# Side-chain replacements in a minibinder against a DUF2202 protein

The binder covered a largely helical surface of a DUF2202 domain-containing protein from Bacteroidota, where exposed methionine, leucine and phenylalanine lay among asparagines, histidines and basic residues. Its 67-residue chain was altered in successive mutants, each compared with the best design so far, the incumbent. All structures and effects on binding came from computational prediction, not from laboratory measurement.

Target sequence: MLASIDDIAADSVSVDETNGLLYMREEEKLARDVYSVLYDKWNLRPFSNITRSEQMHMDAILSLLTRYSLQDPVGGNGAGVFNNEVLQNLYNGLIVEGNKSVVDALKVGATIEEVDIVDLQKHLQETDNQDITFVYDNLMRGSRNHLRAFVKNLKMQGVTYVPQYLSTAEFEQIISGSMERGRRNGSN

Starting binder: LSLEDLENMSPEEFRRYVREWARAFGYGGGDDDWDDDDDDDDDDEDDEDLEEAYAGMMRFFSLLRRR

Structure prediction before any mutation:
Amino acid sequence: MLASIDDIAADSVSVDETNGLLYMREEEKLARDVYSVLYDKWNLRPFSNITRSEQMHMDAILSLLTRYSLQDPVGGNGAGVFNNEVLQNLYNGLIVEGNKSVVDALKVGATIEEVDIVDLQKHLQETDNQDITFVYDNLMRGSRNHLRAFVKNLKMQGVTYVPQYLSTAEFEQIISGSMERGRRNGSN
Amino acid sequence: LSLEDLENMSPEEFRRYVREWARAFGYGGGDDDWDDDDDDDDDDEDDEDLEEAYAGMMRFFSLLRRR
Repeated sequence: MLASIDDIAADSVSVDETNGLLYMREEEKLARDVYSVLYDKWNLRPFSNITRSEQMHMDAILSLLTRYSLQDPVGGNGAGVFNNEVLQNLYNGLIVEGNKSVVDALKVGATIEEVDIVDLQKHLQETDNQDITFVYDNLMRGSRNHLRAFVKNLKMQGVTYVPQYLSTAEFEQIISGSMERGRRNGSN
Repeated sequence: LSLEDLENMSPEEFRRYVREWARAFGYGGGDDDWDDDDDDDDDDEDDEDLEEAYAGMMRFFSLLRRR
């Protein structure tokens, strides 16, 4: 384990940074895979649009894995298959919930984006690497927009979404804000 | 997507990719973007948002060079 980190230390990523990149690679895959399934089931446009966005989020993390010579934990895994057991269990539960109704599927979408934001915030605290920070900040801005989209779609269904992971204050700040526009909005 | 894939895109494909990248990472994305996901060229917020997205995208692809 320590020898593996030393073997790739040319770019000097820490154990915490490595673990964060590996986790976020699979967490973005979880989002993509869930949204793809829910799109096939419910044919709602946010799931199609955001599935494509999640692929680009996955690609962003992969570029960091490649840069630091880290093995991609996705490997040859297909849709719905994860190396990390926590993410495998989360995926399995979210699929069950999201298959119940259109409202439940939209709630699953909002929940995933909350989880992504919280986890990105955590991993940002574990790095001062400018390239990792740049990618994580961009992912988090995208996830805030995705959260706004799911909440808007729930409101159109007559449902007020209650945050499950973000504090009420942070959730309300995200939802009351305009859609973000690059660095002007992402630097907050 | 690879740097070679980017270099082989037609101008129209490249502009579409920049817009999709912008949506994925929150550059110029609005509620309207999520309603009109398959519209080809009439997204669009304005040229300033696309310039910011392009700059972000180019920094992202610099990571692929391992430099």

## 1. D31P + W34Y

With D31P + W34Y, predicted binding increased, and the mutant became the incumbent. Binder Asp31 had only grazed the target, whereas proline rested against its Arg148, Ala149 and Lys152. Binder Tyr34 kept tryptophan's contacts and added target Pro46 and Asn145. Either closer fit may have helped.

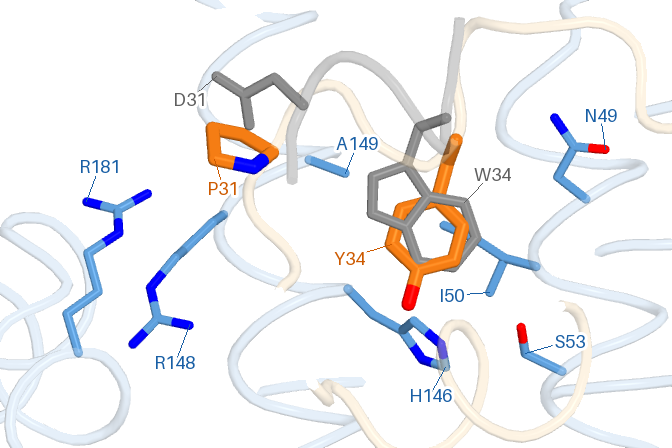
W34Y and D31P near target Asn49, His146 and Ala149, with old side chains gray, new ones orange and target residues blue. Dashes in these pictures mark polar contacts in a single prediction; the discussion ignores those that don't recur across predictions.

## 2. D33V + D36R

Given D33V + D36R, the target was predicted to find the binder a tighter partner, and both replacements were kept. Binder Val33 brushed target Asn49 and Asn145, while Arg36 preserved aspartate's backbone hydrogen bond to that Asn49. The contacts explained little, although thinning a crowded acidic stretch may have steadied the binder.

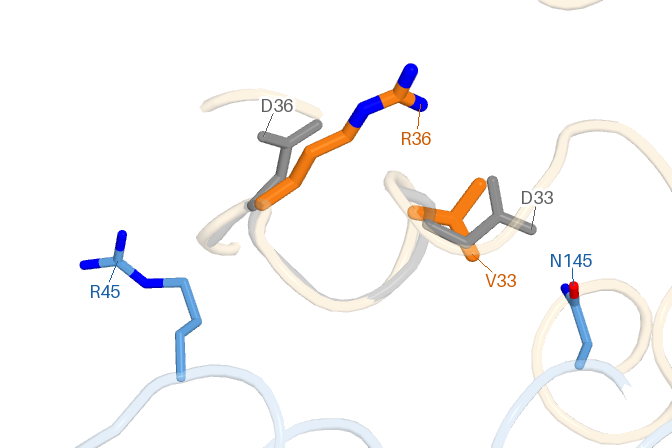
D36R and D33V with target Arg45 and Asn145.

## 3. L1R + E20W + F25K + R66P

The L1R + E20W + F25K + R66P mutant was predicted to bind far worse and could not be placed reliably. Binder Phe25 had nestled among target Met56, His57, Asn138 and Leu139, an awkward setting for charged lysine. The replacements also removed the side chains that formed salt bridges from binder Glu20 to target Arg52 and from binder Arg66 to target Asp131, so the cause remained open.

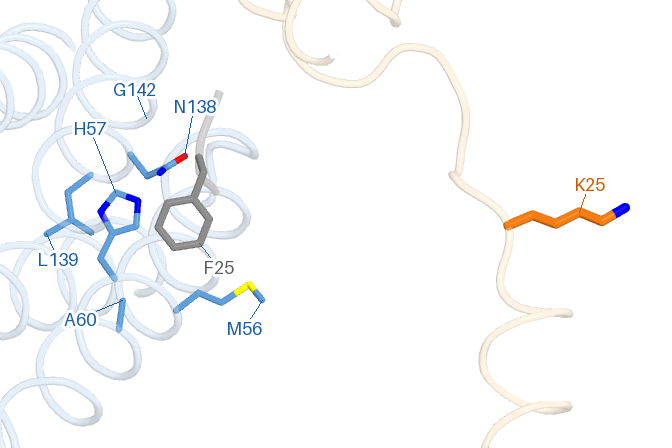
F25K laid onto the earlier pose, near target Met56, His57 and Leu139.

## 4. R36N + F60Y + L63F

With R36N + F60Y + L63F in place, the modelled binder greatly underperformed the incumbent. Binder Tyr60 and Phe63 both reached target Phe134, but the backbone hydrogen bonds from binder positions 34 and 36 to target Asn49 disappeared, as did that from position 63 to target Arg67. The added aromatic contact apparently could not compensate.

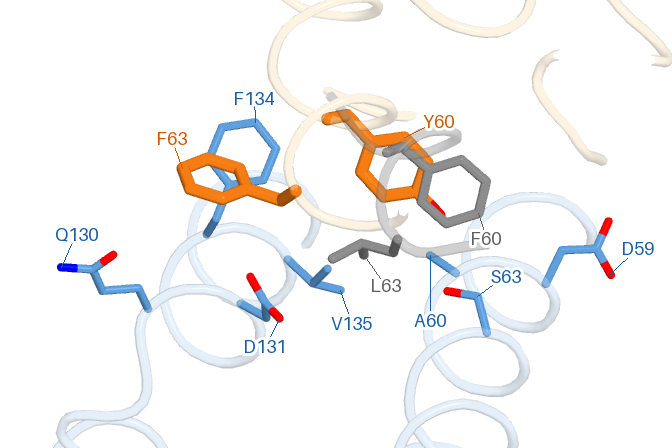
F60Y and L63F near target Ala60, Asp131 and Phe134.

## 5. R23K + R66T

For R23K + R66T, predicted binding was steady, and the incumbent stayed. Binder Lys23 remained a positive charge beside target Arg52. Binder Thr66 gave up both an attraction to target Asp131 and a repulsion from target Arg67, while the binder's own Arg67 paired with target Asp11. These changes may have cancelled.

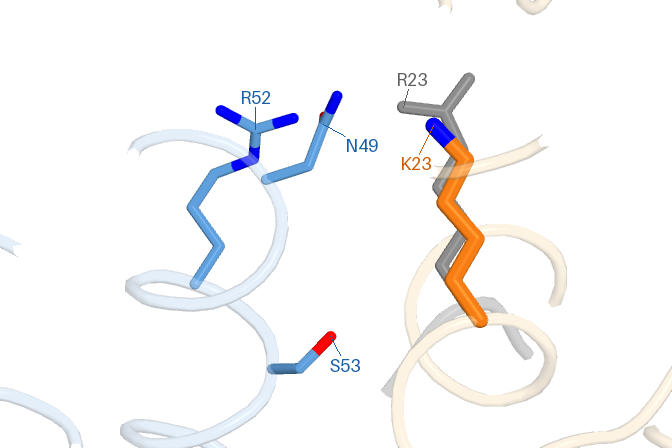
R23K with target Asn49, Arg52 and Ser53.

## 6. G26D + Y27L + R66M + R67E

With G26D + Y27L + R66M + R67E, expected binding decreased sharply, and no dependable complex emerged. Binder Gly26 had bonded through its backbone to target Arg141, and Tyr27 had hydrogen-bonded to target Asn138. Losing glycine's flexibility or tyrosine's hydroxyl could have disrupted this loop, although the terminal arginines' contacts were also at stake.

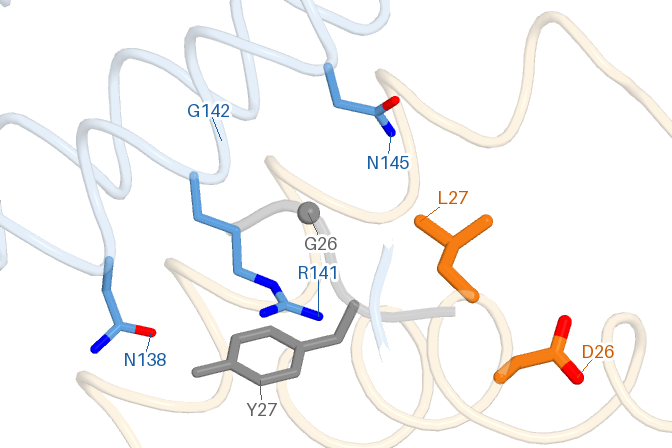
Y27L and G26D laid onto the earlier pose, near target Asn138 and Arg141.

## 7. W21Y + D35E + R36P + R59I

W21Y + D35E + R36P + R59I made the binder a much looser predicted partner. Binder Tyr21 and Ile59 still met target Met56 and Phe134, respectively, and Glu35 kept the salt bridge to target Lys152. However, the pose shifted, and binder positions 34 and 36 lost their bonds to target Asn49. Proline, which restricts the backbone and lacks an amide hydrogen, was one plausible cause.

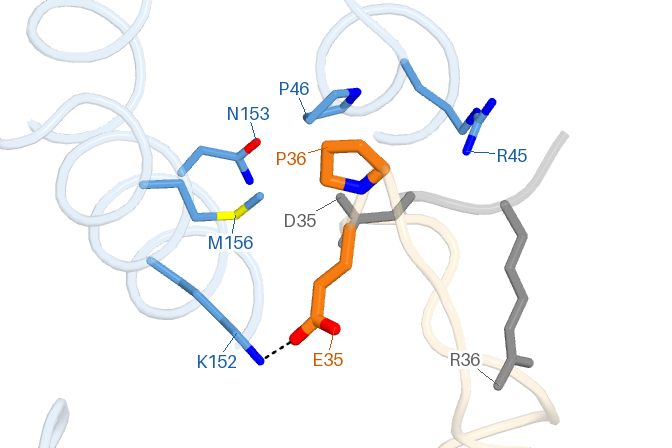
D35E and R36P near target Arg45, Lys152 and Met156.

## 8. F25S + G30L

The F25S + G30L mutant bound far worse in the prediction, which left its position uncertain. Serine was probably too small and polar to replace binder Phe25 against target Met56 and Leu139. Leucine may also have strained the loop where binder Gly30 had made a backbone bond to target Asn145.

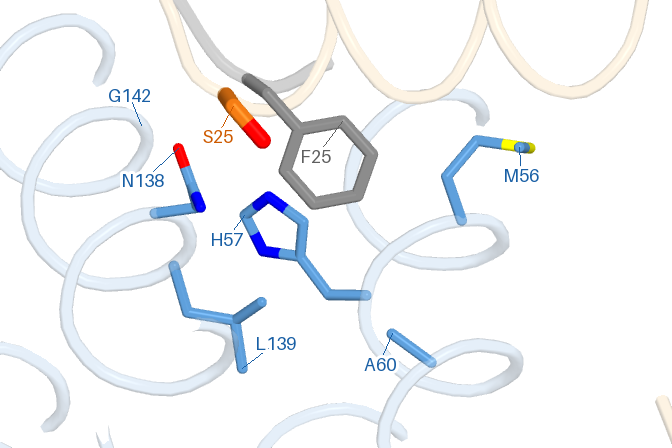
F25S near target Met56, His57 and Leu139.

## 9. D39P + G56S + F61Y

Carrying D39P + G56S + F61Y, the binder was predicted to outperform the incumbent, and replaced it. Binder Gly56 had scarcely met target Phe134, whereas serine hydrogen-bonded to target Asn138. Binder Pro39 only skimmed target Arg52, and Tyr61 made no lasting contact. The new bond was the likeliest benefit, though it was not tested alone.

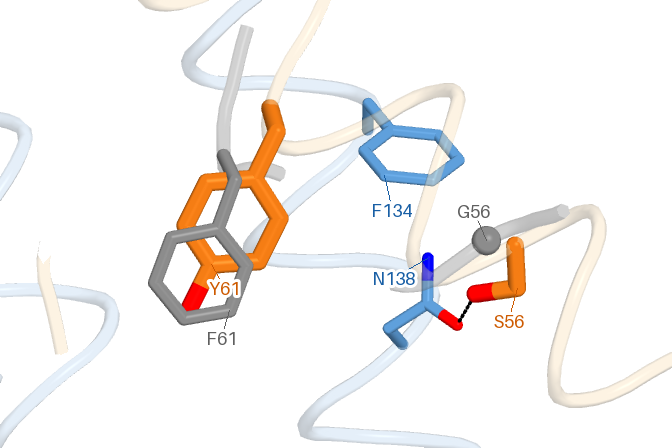
G56S and F61Y with target Phe134 and Asn138.

## 10. E20R + D37P + D47E

For E20R + D37P + D47E, computed binding held level, and the mutant was not adopted. Binder Pro37 still lay against target Arg45 without aspartate's salt bridge, while Arg20 leaned more fully on target Met56. Binder position 47 stayed clear of the target. The salt bridge thus seemed dispensable, or its loss was offset.

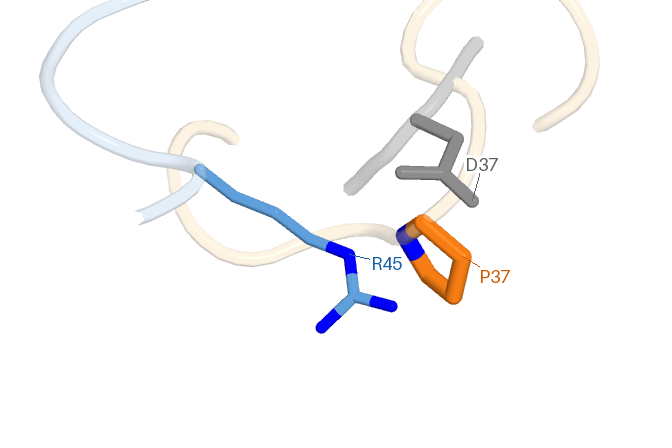
D37P with target Arg45.

## 11. E20T + F25E

With E20T + F25E, expected binding fell far below the incumbent's, and the complex could not be modelled with confidence. Binder Glu20 had only grazed target Met56, so suspicion again fell on the loss of binder Phe25. Glutamate would have pressed a charge against target Met56 and Leu139.

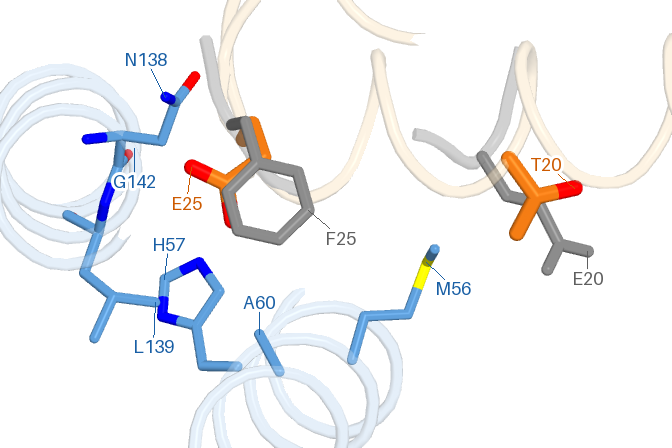
F25E and E20T laid onto the earlier pose, near target Met56, His57 and Leu139.

## 12. E20R + D37P + E45F + E52R

E20R + D37P + E45F + E52R gave a tighter predicted partner and was carried forward. The first two replacements had appeared in the neutral tenth mutant, which pointed toward the others. Yet binder Phe45 made no persistent contact, and binder Arg52 traded a salt bridge with target Arg141 for a like-charge approach. The contacts did not explain the gain.

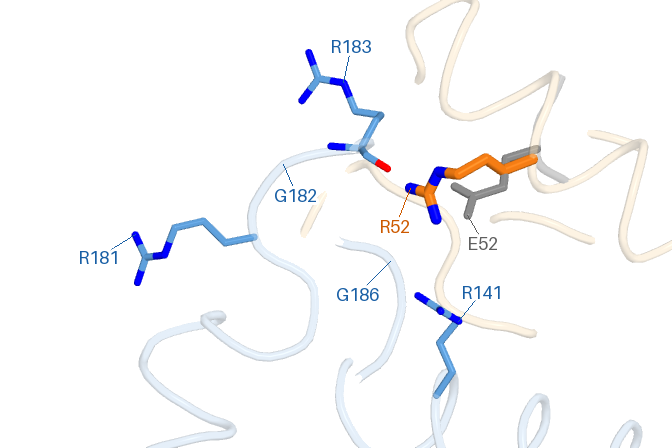
E52R near target Arg141, Arg181 and Gly182.

## 13. L1M + E7R + F14L + R65A

The L1M + E7R + F14L + R65A mutant was predicted to bind better and became the incumbent. None of these binder positions engaged the target before or after. Elsewhere, binder Tyr34 gained a hydrogen bond to target Asn145 and Pro31 regained contact with target Lys152, suggesting an indirect effect on seating.

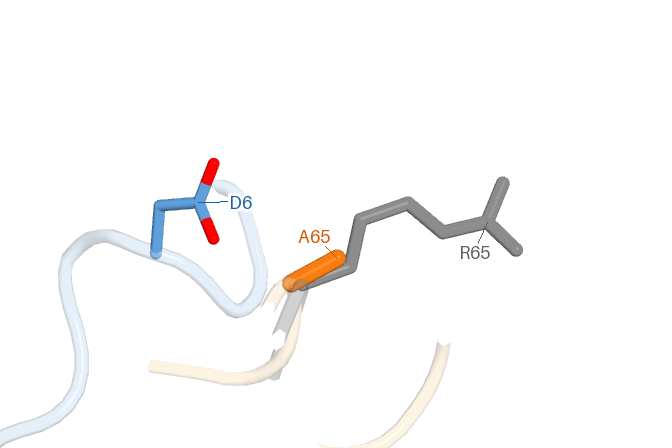
R65A with target Asp6.

## 14. R23Q + Y27F + R36Y + A65L

With R23Q + Y27F + R36Y + A65L, the modelled binder underperformed the incumbent. Binder Phe27 still lay against target Arg141 but, lacking a hydroxyl, lost the hydrogen bond to target Asn138, the most evident cost. Binder Tyr36 preserved the backbone bond to target Asn49, while Gln23 and Leu65 made little or no contact.

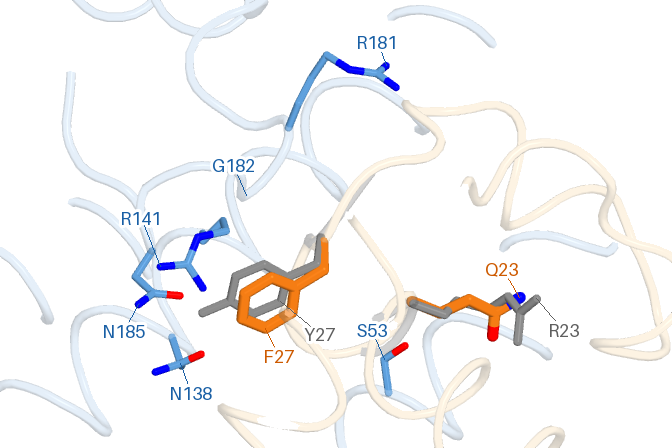
Y27F and R23Q near target Ser53, Asn138 and Arg141.

## 15. D43E + S62T

For D43E + S62T, predicted binding was unchanged, and the incumbent stood. Both replacements were conservative, and neither binder position held a contact with the target before or after.

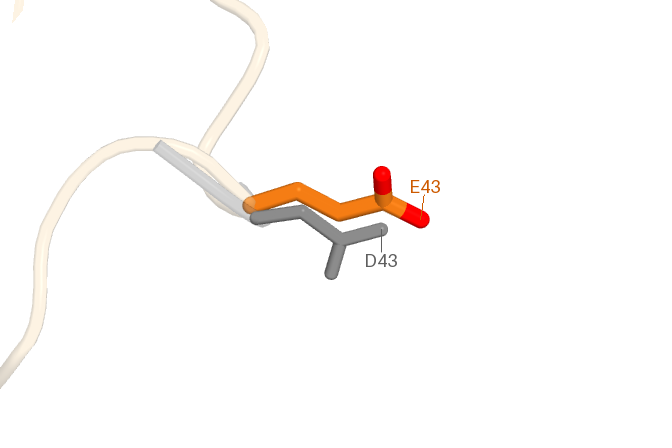
D43E, with no target residue close enough to be drawn.

## 16. R23H + G30S + R66H

With R23H + G30S + R66H, binding was expected to decrease. Binder Ser30 lost glycine's backbone bond to target Asn145, and binder Tyr34 lost its hydrogen bond to the same residue. Binder His23 remained peripheral, and His66 gave up the salt bridge to target Asp131. Because the fifth mutant had tolerated losing that bridge, G30S was the stronger suspect.

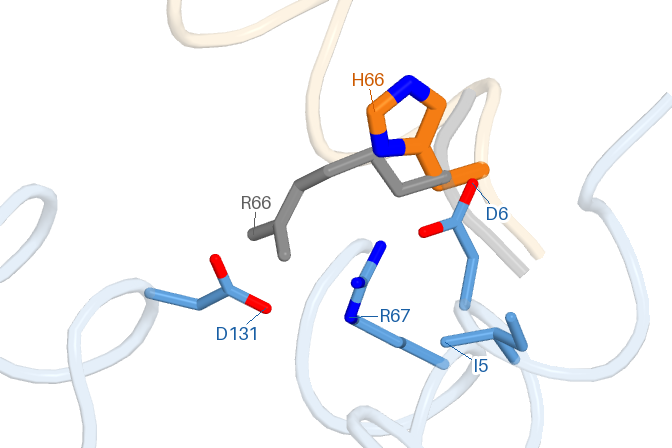
R66H near target Asp6, Arg67 and Asp131.

## 17. Y17F + Y34W + S56A + R66V

Y17F + Y34W + S56A + R66V yielded a looser predicted partner and was set aside. Binder Trp34 made broad contact but lacked tyrosine's hydrogen bond to target Asn145, and binder Ala56 could not bond to target Asn138. Binder Val66 lost the bridge to target Asp131, while Phe17 still only brushed target Met56. The missing hydroxyls at 34 and 56 offered a plausible explanation.

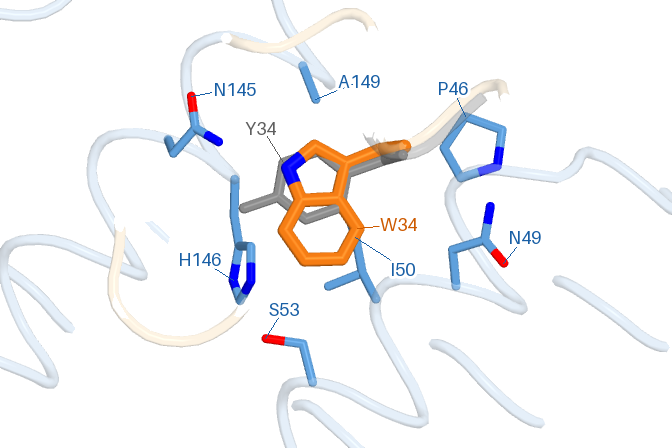
Y34W among target Asn49, Ile50, Asn145 and His146.

## The final design and the target's preferences

The thirteenth mutant was the best overall, with a confidently modelled interface and far better predicted binding than the start. It combined the replacements of mutants 1, 2, 9, 12 and 13.

Final binder: MSLEDLRNMSPEELRRYVRRWARAFGYGGGPDVYDRPDPDDDDDFDDEDLERAYASMMRFYSLLARR

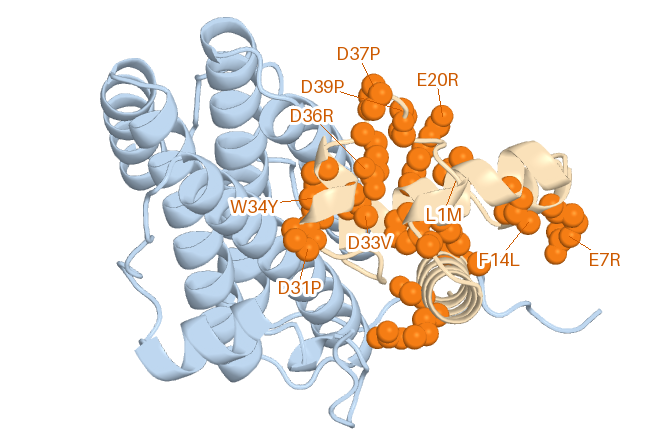
The final complex, with the target pale blue, the binder pale orange and side chains that differ from the start as orange spheres.

Although replacements were always tested in groups, the predictions favored a large hydrophobic ring at binder position 25, against target Met56, His57 and Leu139. They also favored hydroxyl groups facing the target's asparagines: binder Tyr27 and Ser56 at Asn138, and Tyr34 at Asn145. Around these, the best design kept glycine at binder positions 26 and 30, proline at 31, aspartates at 32 and 35 beside target Lys152, and hydrophobic Phe60 and Leu63 against target Phe134.

The predictions disfavored mutants that made binder position 25 charged or small and polar, replaced either loop glycine, removed those hydroxyls, or lost the backbone bonds from binder positions 34 and 36 to target Asn49. Individual salt bridges appeared more negotiable than this arrangement of close packing and hydrogen bonds.